Swaps in a minibinder against DNA polymerase III subunit beta

The target is DNA polymerase III subunit beta from Bacillus.

Target sequence: MKFTINRTLFIEKLEKASATVDLKNPMPALQGVLLDCNQQGMILMGSDGTETVTLVTRFNVNSGDCNEPGKVLFAAAPVLKTIKKFKSEFIGLEHKNNELKNEYCY

Starting binder sequence: SERFLRSLDAVVAYAKKAGPNDPEGLKKAALALSLLAALLGSGDEVMRMVRERIADGALFDNLFAFFEKNRDPDADTALRRSQ

The predicted pose of the binder on its target:
Amino acid sequence: MKFTINRTLFIEKLEKASATVDLKNPMPALQGVLLDCNQQGMILMGSDGTETVTLVTRFNVNSGDCNEPGKVLFAAAPVLKTIKKFKSEFIGLEHKNNELKNEYCY
Amino acid sequence: SERFLRSLDAVVAYAKKAGPNDPEGLKKAALALSLLAALLGSGDEVMRMVRERIADGALFDNLFAFFEKNRDPDADTALRRSQ
Repeated sequence: MKFTINRTLFIEKLEKASATVDLKNPMPALQGVLLDCNQQGMILMGSDGTETVTLVTRFNVNSGDCNEPGKVLFAAAPVLKTIKKFKSEFIGLEHKNNELKNEYCY
Repeated sequence: SERFLRSLDAVVAYAKKAGPNDPEGLKKAALALSLLAALLGSGDEVMRMVRERIADGALFDNLFAFFEKNRDPDADTALRRSQ
């Protein structure tokens, strides 16, 4: 999975999806955020075990583009920490070794 | 993948600890399975893997019932429900 997205938009969506996540959850699947990306857009899902937040971002010239479709369940905090350090308008993200990493800025 | 299977095994362990008569525990396990099913792209395959790991029929049946209640449609429909 590989995509580009507006940095501020992605931060906003990821913060909302991760707001319900409990890092002390005994089930690791509920400690992360699911990202599903295709050519039409990106889906973020987070859950605390009672409620699920699902956020959809449609891709267009202003929001982003999907280079390679895919799915990943990842820890939001490290990604947020990394992408907040940049000031670029757009970021590139890539799924590598079951982790979502910021590999591009422009 | 190894990480996926460890996550699945953790859900199964949580469900076994909760037992067949703990609806709050089984609802949480079912939501975790819903995330794994979305990741895998198949709810049926996830529940087949769970069936292979749970010998207690009552536990499996109750967990399956909660999982089926959580089968969300595509993201657009799920977004409407979350509002």

Every structure and effect described here comes from a computer prediction, not a measurement.

1. Does the Y14W variant still hold onto the target as well as the starting design? No, it is predicted to hold on less well, so the start remains the running best. Tyr14, in the binder's first helix, rests against target Pro26 and Met27. The larger tryptophan keeps both partners, while Met27 trades binder Ala32 for Lys28, which does not clearly explain the loss.

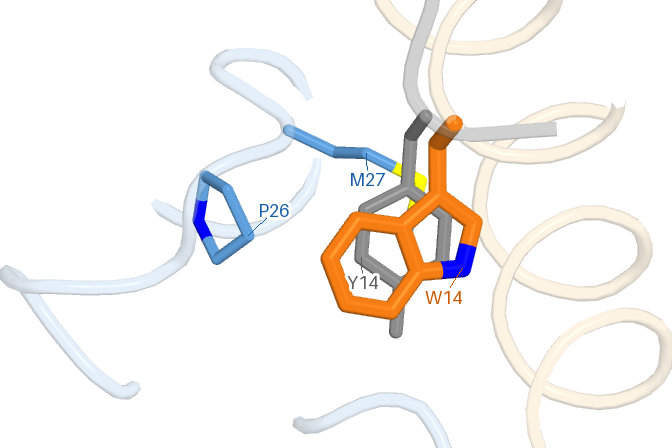
Y14W beside target Pro26 and Met27, with the old side chain gray, the new one orange and target residues blue. These views use one predicted model apiece and draw its polar contacts as dashes; only those that persist from model to model count as bonds in the text.

2. Would the S1K variant be expected to bind less well than the running best? Yes, far weaker binding is predicted. Binder Ser1, at the chain's tip, only grazes target Asn98. With a long, positive lysine there, the binder cannot be placed reliably, and so slight an original contact does not explain why.

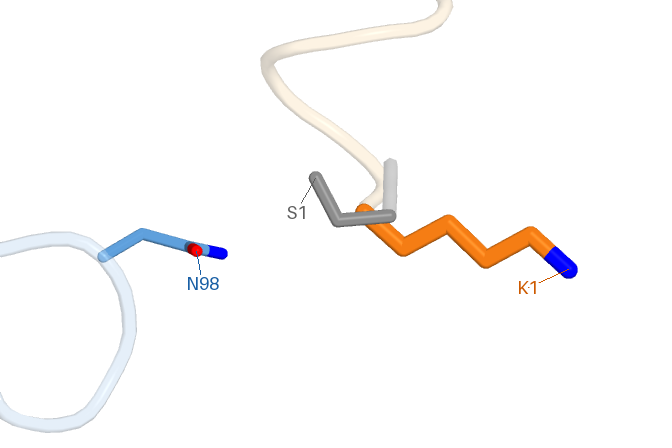
S1K near target Asn98.

3. Where does the V11S variant stand relative to the running best? Far behind it in predicted binding. Val11, in the binder's first helix, lies against target Met27, and the serine variant has no dependable bound arrangement. A small, polar serine may cover that greasy methionine too poorly.

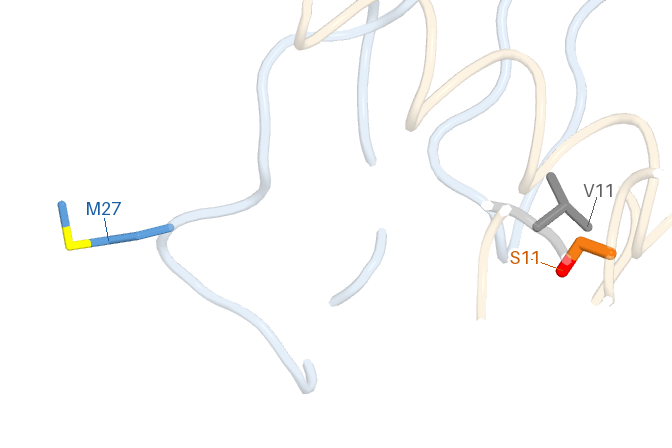
V11S next to target Met27.

4. How would predicted binding shift if the binder took on A10Q + A29V? It would likely weaken. In the first helix, Gln10 meets target Pro28 as alanine did. In the second, Val29 presses on target Met27, which alanine only brushed, and binder Leu35 gains target Leu30. The added contact does not account for the decline, and neither swap can be blamed alone.

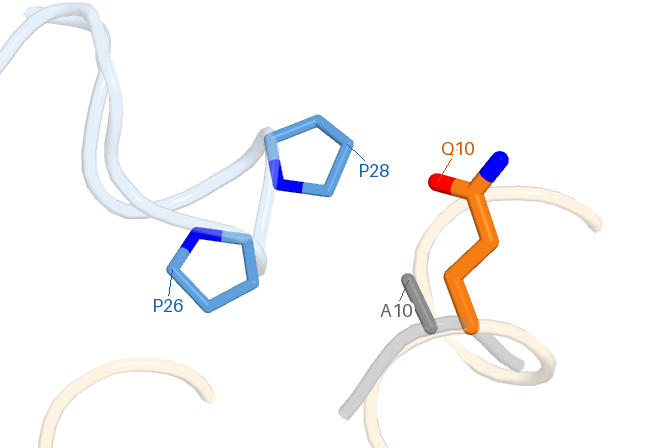
A10Q with target Pro26 and Pro28.

5. Is the A29L + L35F variant predicted to bind less well than the running best? Yes, less well. In the binder's second helix, position 29 still hardly reaches target Met27, while Phe35 extends from leucine's partner, target Met45, to Leu30, Leu34, Gly46, Ser47 and Leu73. Binder Ser7 gains a hydrogen bond to the target's Ala29 backbone, but binder Ala10 and Leu39 lose target Pro28 and Val72, respectively. The combined bulk may shift how the binder sits.

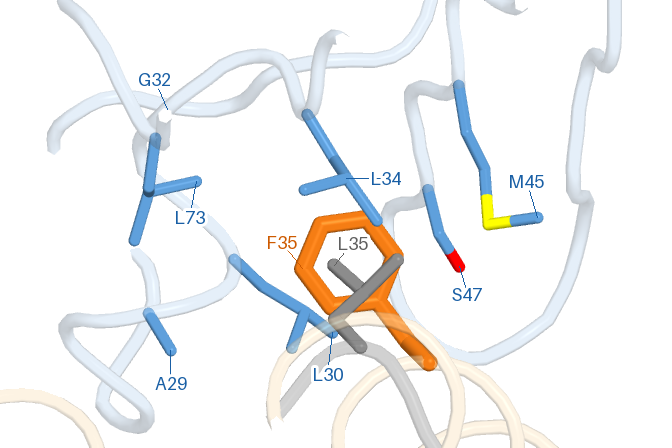
L35F among target Leu30, Leu34, Met45, Ser47 and Leu73.

6. Does the S7M variant still hold onto the target as well as before? Yes, and far better in the prediction, making it the running best. Ser7, in the binder's first helix, only skims target Pro28, whereas methionine lies across Pro28, Ala29 and Leu73. Its flexible, nonpolar chain probably fills space that serine left open. Binder Arg3 also gains a hydrogen bond to the target's Leu73 backbone.

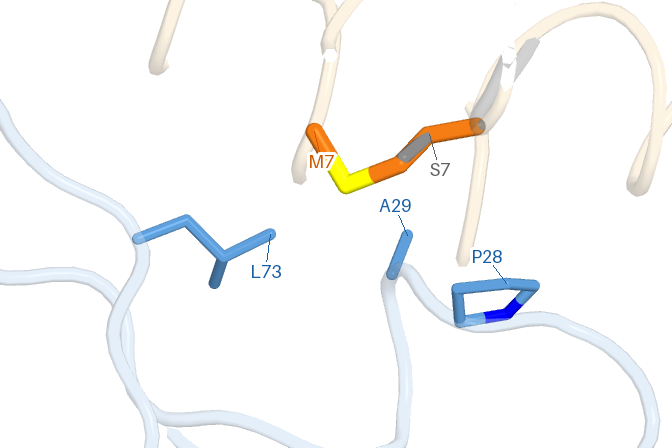
S7M with target Pro28, Ala29 and Leu73.

7. Would the A38I variant be expected to bind less well than the running best? No, better binding is predicted, and the swap is carried forward. This second-helix position keeps its backbone hydrogen bond to target Lys71, and isoleucine adds contact with target Leu34 and Met45. Reaching farther than alanine onto this nonpolar surface plausibly helps.

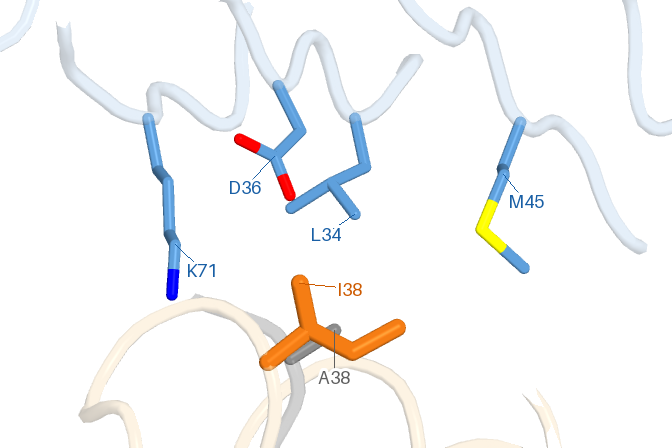
A38I beside target Leu34, Asp36, Met45 and Lys71.

8. Where does the L36F + L39Y variant stand relative to the running best? Far behind it in computed binding. In the binder's second helix, Leu36 touches target Ala29, and Leu39 nestles among target Leu34, Lys71, Val72 and Leu73. The variant yields no trustworthy complex. The aromatic rings may crowd this surface, though either swap or both could be responsible.

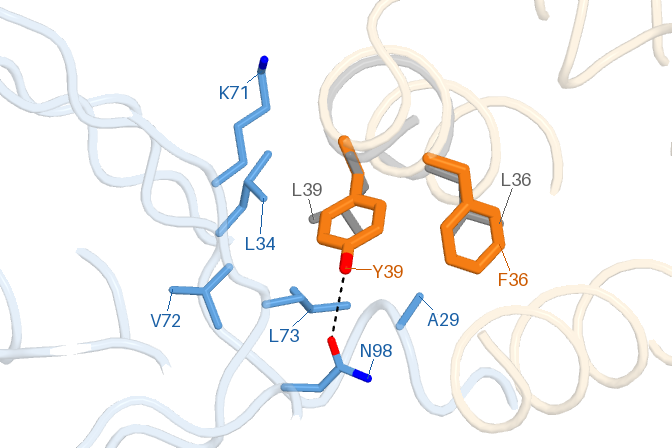
L36F + L39Y with target Ala29, Leu34, Lys71, Val72 and Leu73.

9. How would predicted binding shift if the binder took on L31V + L35F? It would probably strengthen, and both second-helix swaps join the running best. The shorter Val31 keeps target Gly49 but gives up Thr50. Phe35 spreads beyond target Met45 to Leu30, Leu34, Gly46 and Ser47. A smaller neighbor may make room for the ring, but neither swap is isolated, and the binder has also changed since L35F appeared in trial 5.

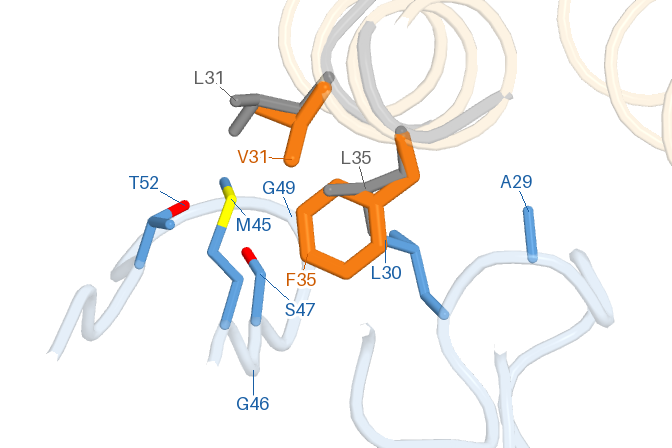
L31V + L35F among target Leu30, Met45, Gly46, Ser47 and Gly49.

10. Is the V31I variant predicted to bind less well than the running best? No, about as well. Both branched side chains sit against target Gly49, and isoleucine's extra carbon finds no new partner. The binder keeps Val31.

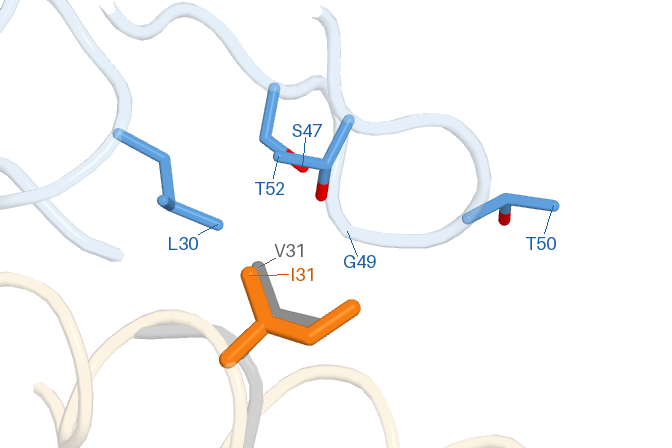
V31I near target Leu30, Gly49 and Thr50.

11. Does the F35I variant still hold onto the target as well as before? Yes, about as well, as modelled. Isoleucine touches target Leu73 in place of the ring's broad footprint on Leu30, Leu34, Met45, Gly46 and Ser47. That footprint therefore seems dispensable, although binder Phe35 is retained.

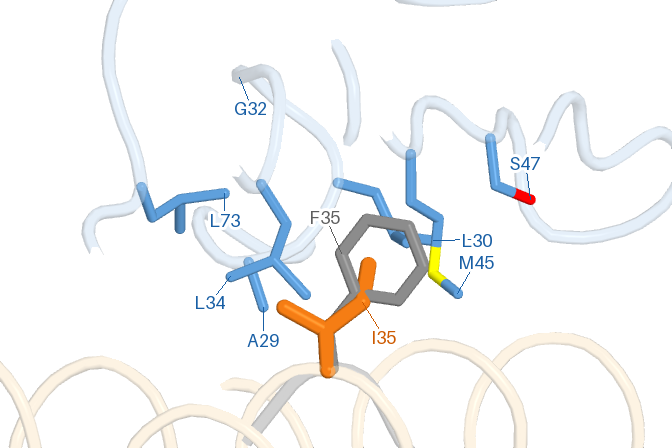
F35I among target Leu30, Leu34, Met45, Ser47 and Leu73.

12. Would the I38E variant be expected to bind less well than the running best? No, comparable binding is predicted, and Ile38 stays. Glutamate loses target Met45 and brings its negative charge near target Asp36. It preserves the contact with target Leu34 and the backbone hydrogen bond to Lys71, which may be enough here.

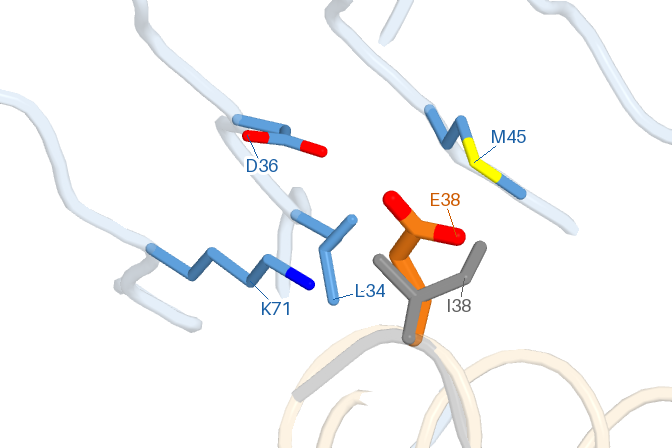
I38E beside target Leu34, Asp36, Met45 and Lys71.

13. Where does the D72L variant stand relative to the running best? Ahead in predicted binding, so it takes over. Asp72, in a binder loop, has no consistent partner, while leucine reaches target Met45 and Thr52, probably extending the nonpolar interface. Binder Val31 gains target Leu30, and binder Phe35 gains target Leu73. The improvement comes despite binder Asp74 approaching the like-charged target Asp36 and binder Leu79 losing target Ile43.

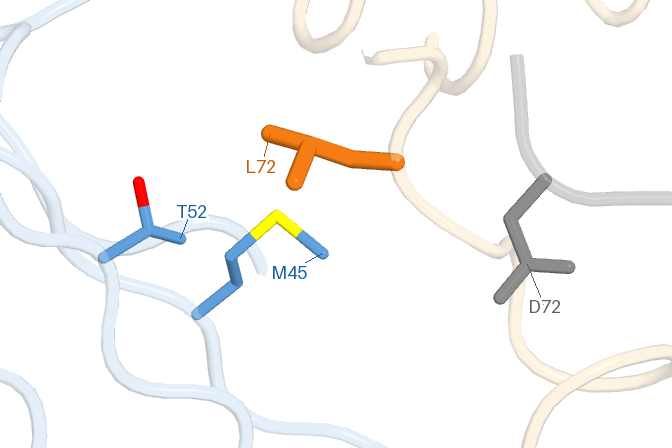
D72L with target Met45 and Thr52, the old binder laid onto the new pose.

14. How would predicted binding shift if the binder took on M7Y + G41D? It would probably not shift, and neither swap is kept. Tyr7 covers target Pro28, Ala29 and Leu73 as methionine does. In a binder loop, Asp41 forms a salt bridge with target Lys71, which glycine scarcely met. Both swaps could be neutral, or their effects could cancel.

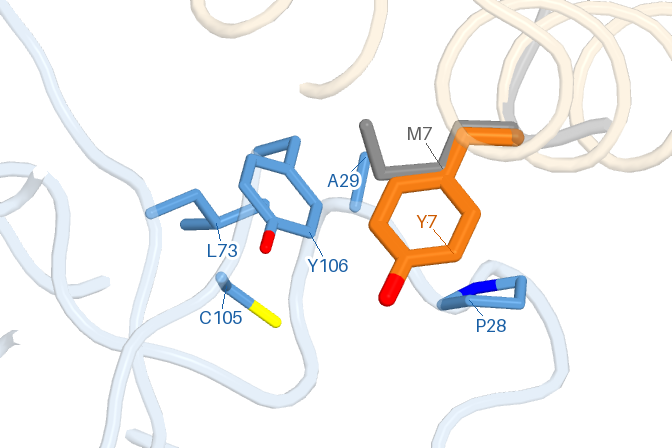
M7Y with target Pro28, Ala29, Leu73, Cys105 and Tyr106.

15. Is the L39H variant predicted to bind less well than the running best? No, its computed binding is much the same, and Leu39 remains. Histidine holds target Leu34 and Val72 while letting go of Lys71 and Leu73. The position apparently accepts a modest, more polar ring, so trial 8 does not show that it needs leucine.

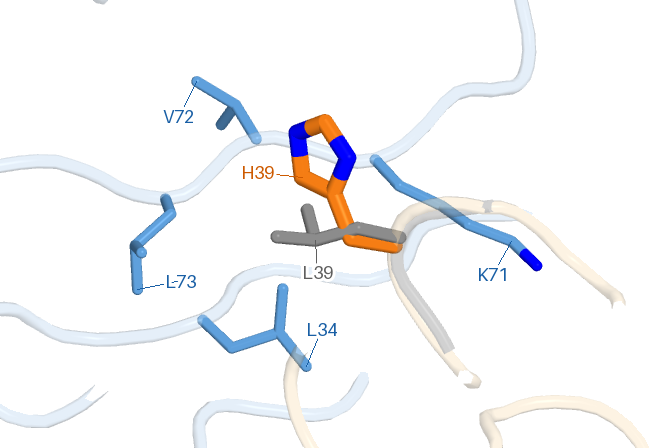
L39H among target Leu34, Lys71, Val72 and Leu73.

16. Does the D76H variant still hold onto the target as well as before? Yes, about as well, by prediction. Asp76, in the binder's fifth helix, hydrogen bonds to target Asn38, which histidine merely brushes. The bond seems to add little, perhaps because water can replace it. Asp76 is kept.

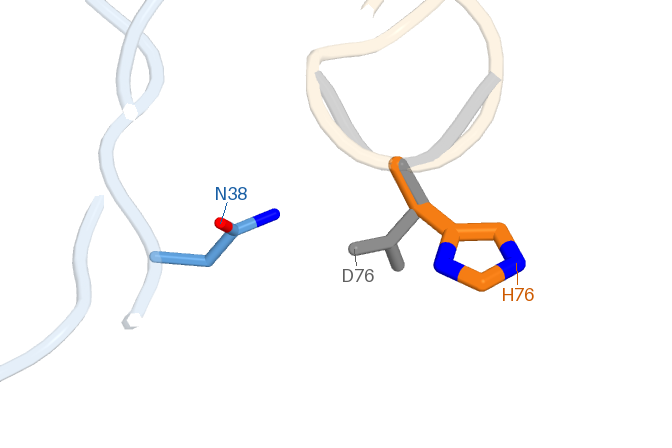
D76H next to target Asn38.

17. Would the V11T variant be expected to bind less well than the running best? No, similar binding is predicted, and Val11 stays. Threonine has valine's branched shape but makes only glancing contact with target Met27. It may fare better than serine in trial 3 because of its extra methyl group, or because the interface now has more support elsewhere.

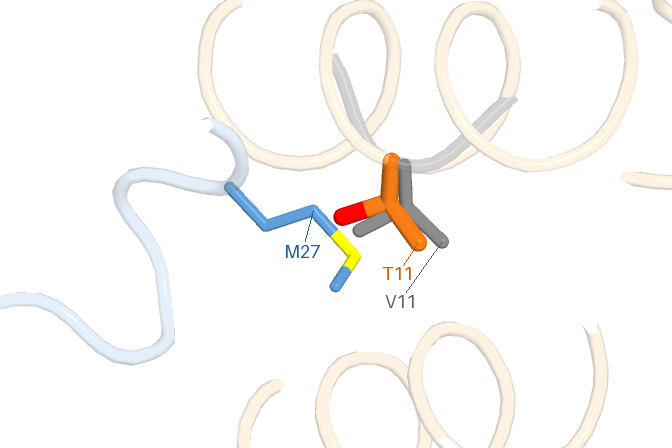
V11T next to target Met27.

18. Where does Y14W stand relative to the present running best? Level with it in predicted binding, so Tyr14 remains. Either ring lies against target Pro26 and Met27. The same swap was a setback in trial 1, suggesting that its cost depends on the rest of the binder.

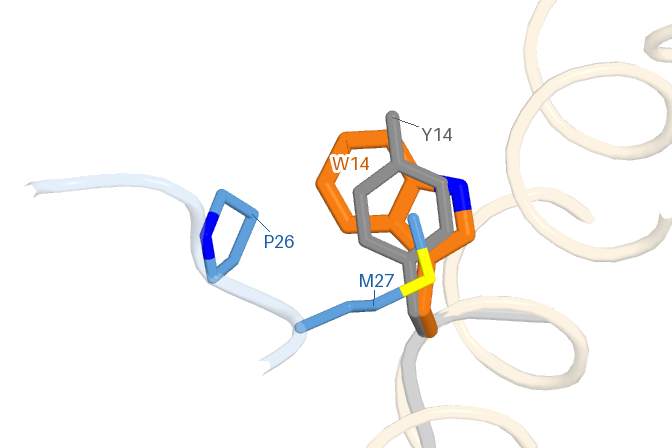
Y14W beside target Pro26 and Met27.

19. How would predicted binding shift if the binder took on R3V? It would probably stay about the same, and the swap is not adopted. Arg3, in the binder's first helix, hydrogen bonds to the target's Leu73 backbone, whereas valine makes no lasting contact. This bond, too, appears expendable.

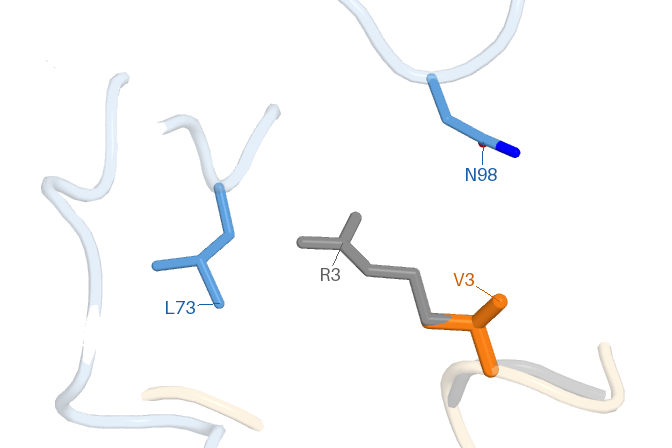
R3V near target Leu73 and Asn98.

The overall best is the design from trial 13, carrying S7M + L31V + L35F + A38I + D72L. Its interface is confidently modelled, and it is predicted to bind far better than the start.

Final binder sequence: SERFLRMLDAVVAYAKKAGPNDPEGLKKAAVALSFLAILLGSGDEVMRMVRERIADGALFDNLFAFFEKNRLPDADTALRRSQ

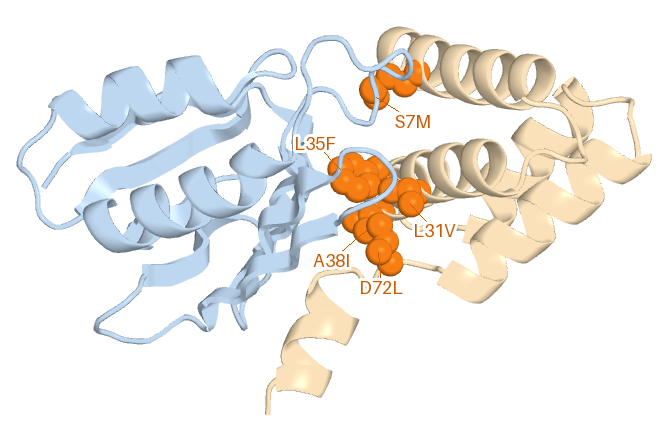
The whole final complex, with the target pale blue, the binder pale orange and side chains that differ from the start as orange spheres.

What does this target want from a binder? The predictions favor mostly nonpolar coverage of target Pro26 through Leu30, along with Leu34, Met45 and Leu73. The clearest gains put larger or greasier side chains at three binder positions: methionine at 7, isoleucine at 38 (where glutamate also serves) and leucine at 72. Valine at 31 with phenylalanine at 35 is favored as a pair, and isoleucine can stand in for either.

Binder Ala10, Val11, Tyr14, Ala32, Leu36 and Leu39 fill out this face, while the hydrogen bonds from Arg3 and Asp76 can each be spared. The predictions disfavor lysine at 1, serine at 11 and the pairs L36F + L39Y, A10Q + A29V and A29L + L35F, at least in the designs where they appear, and tryptophan at 14 offers no advantage. They favor filling open nonpolar surface over enlarging side chains that already fit.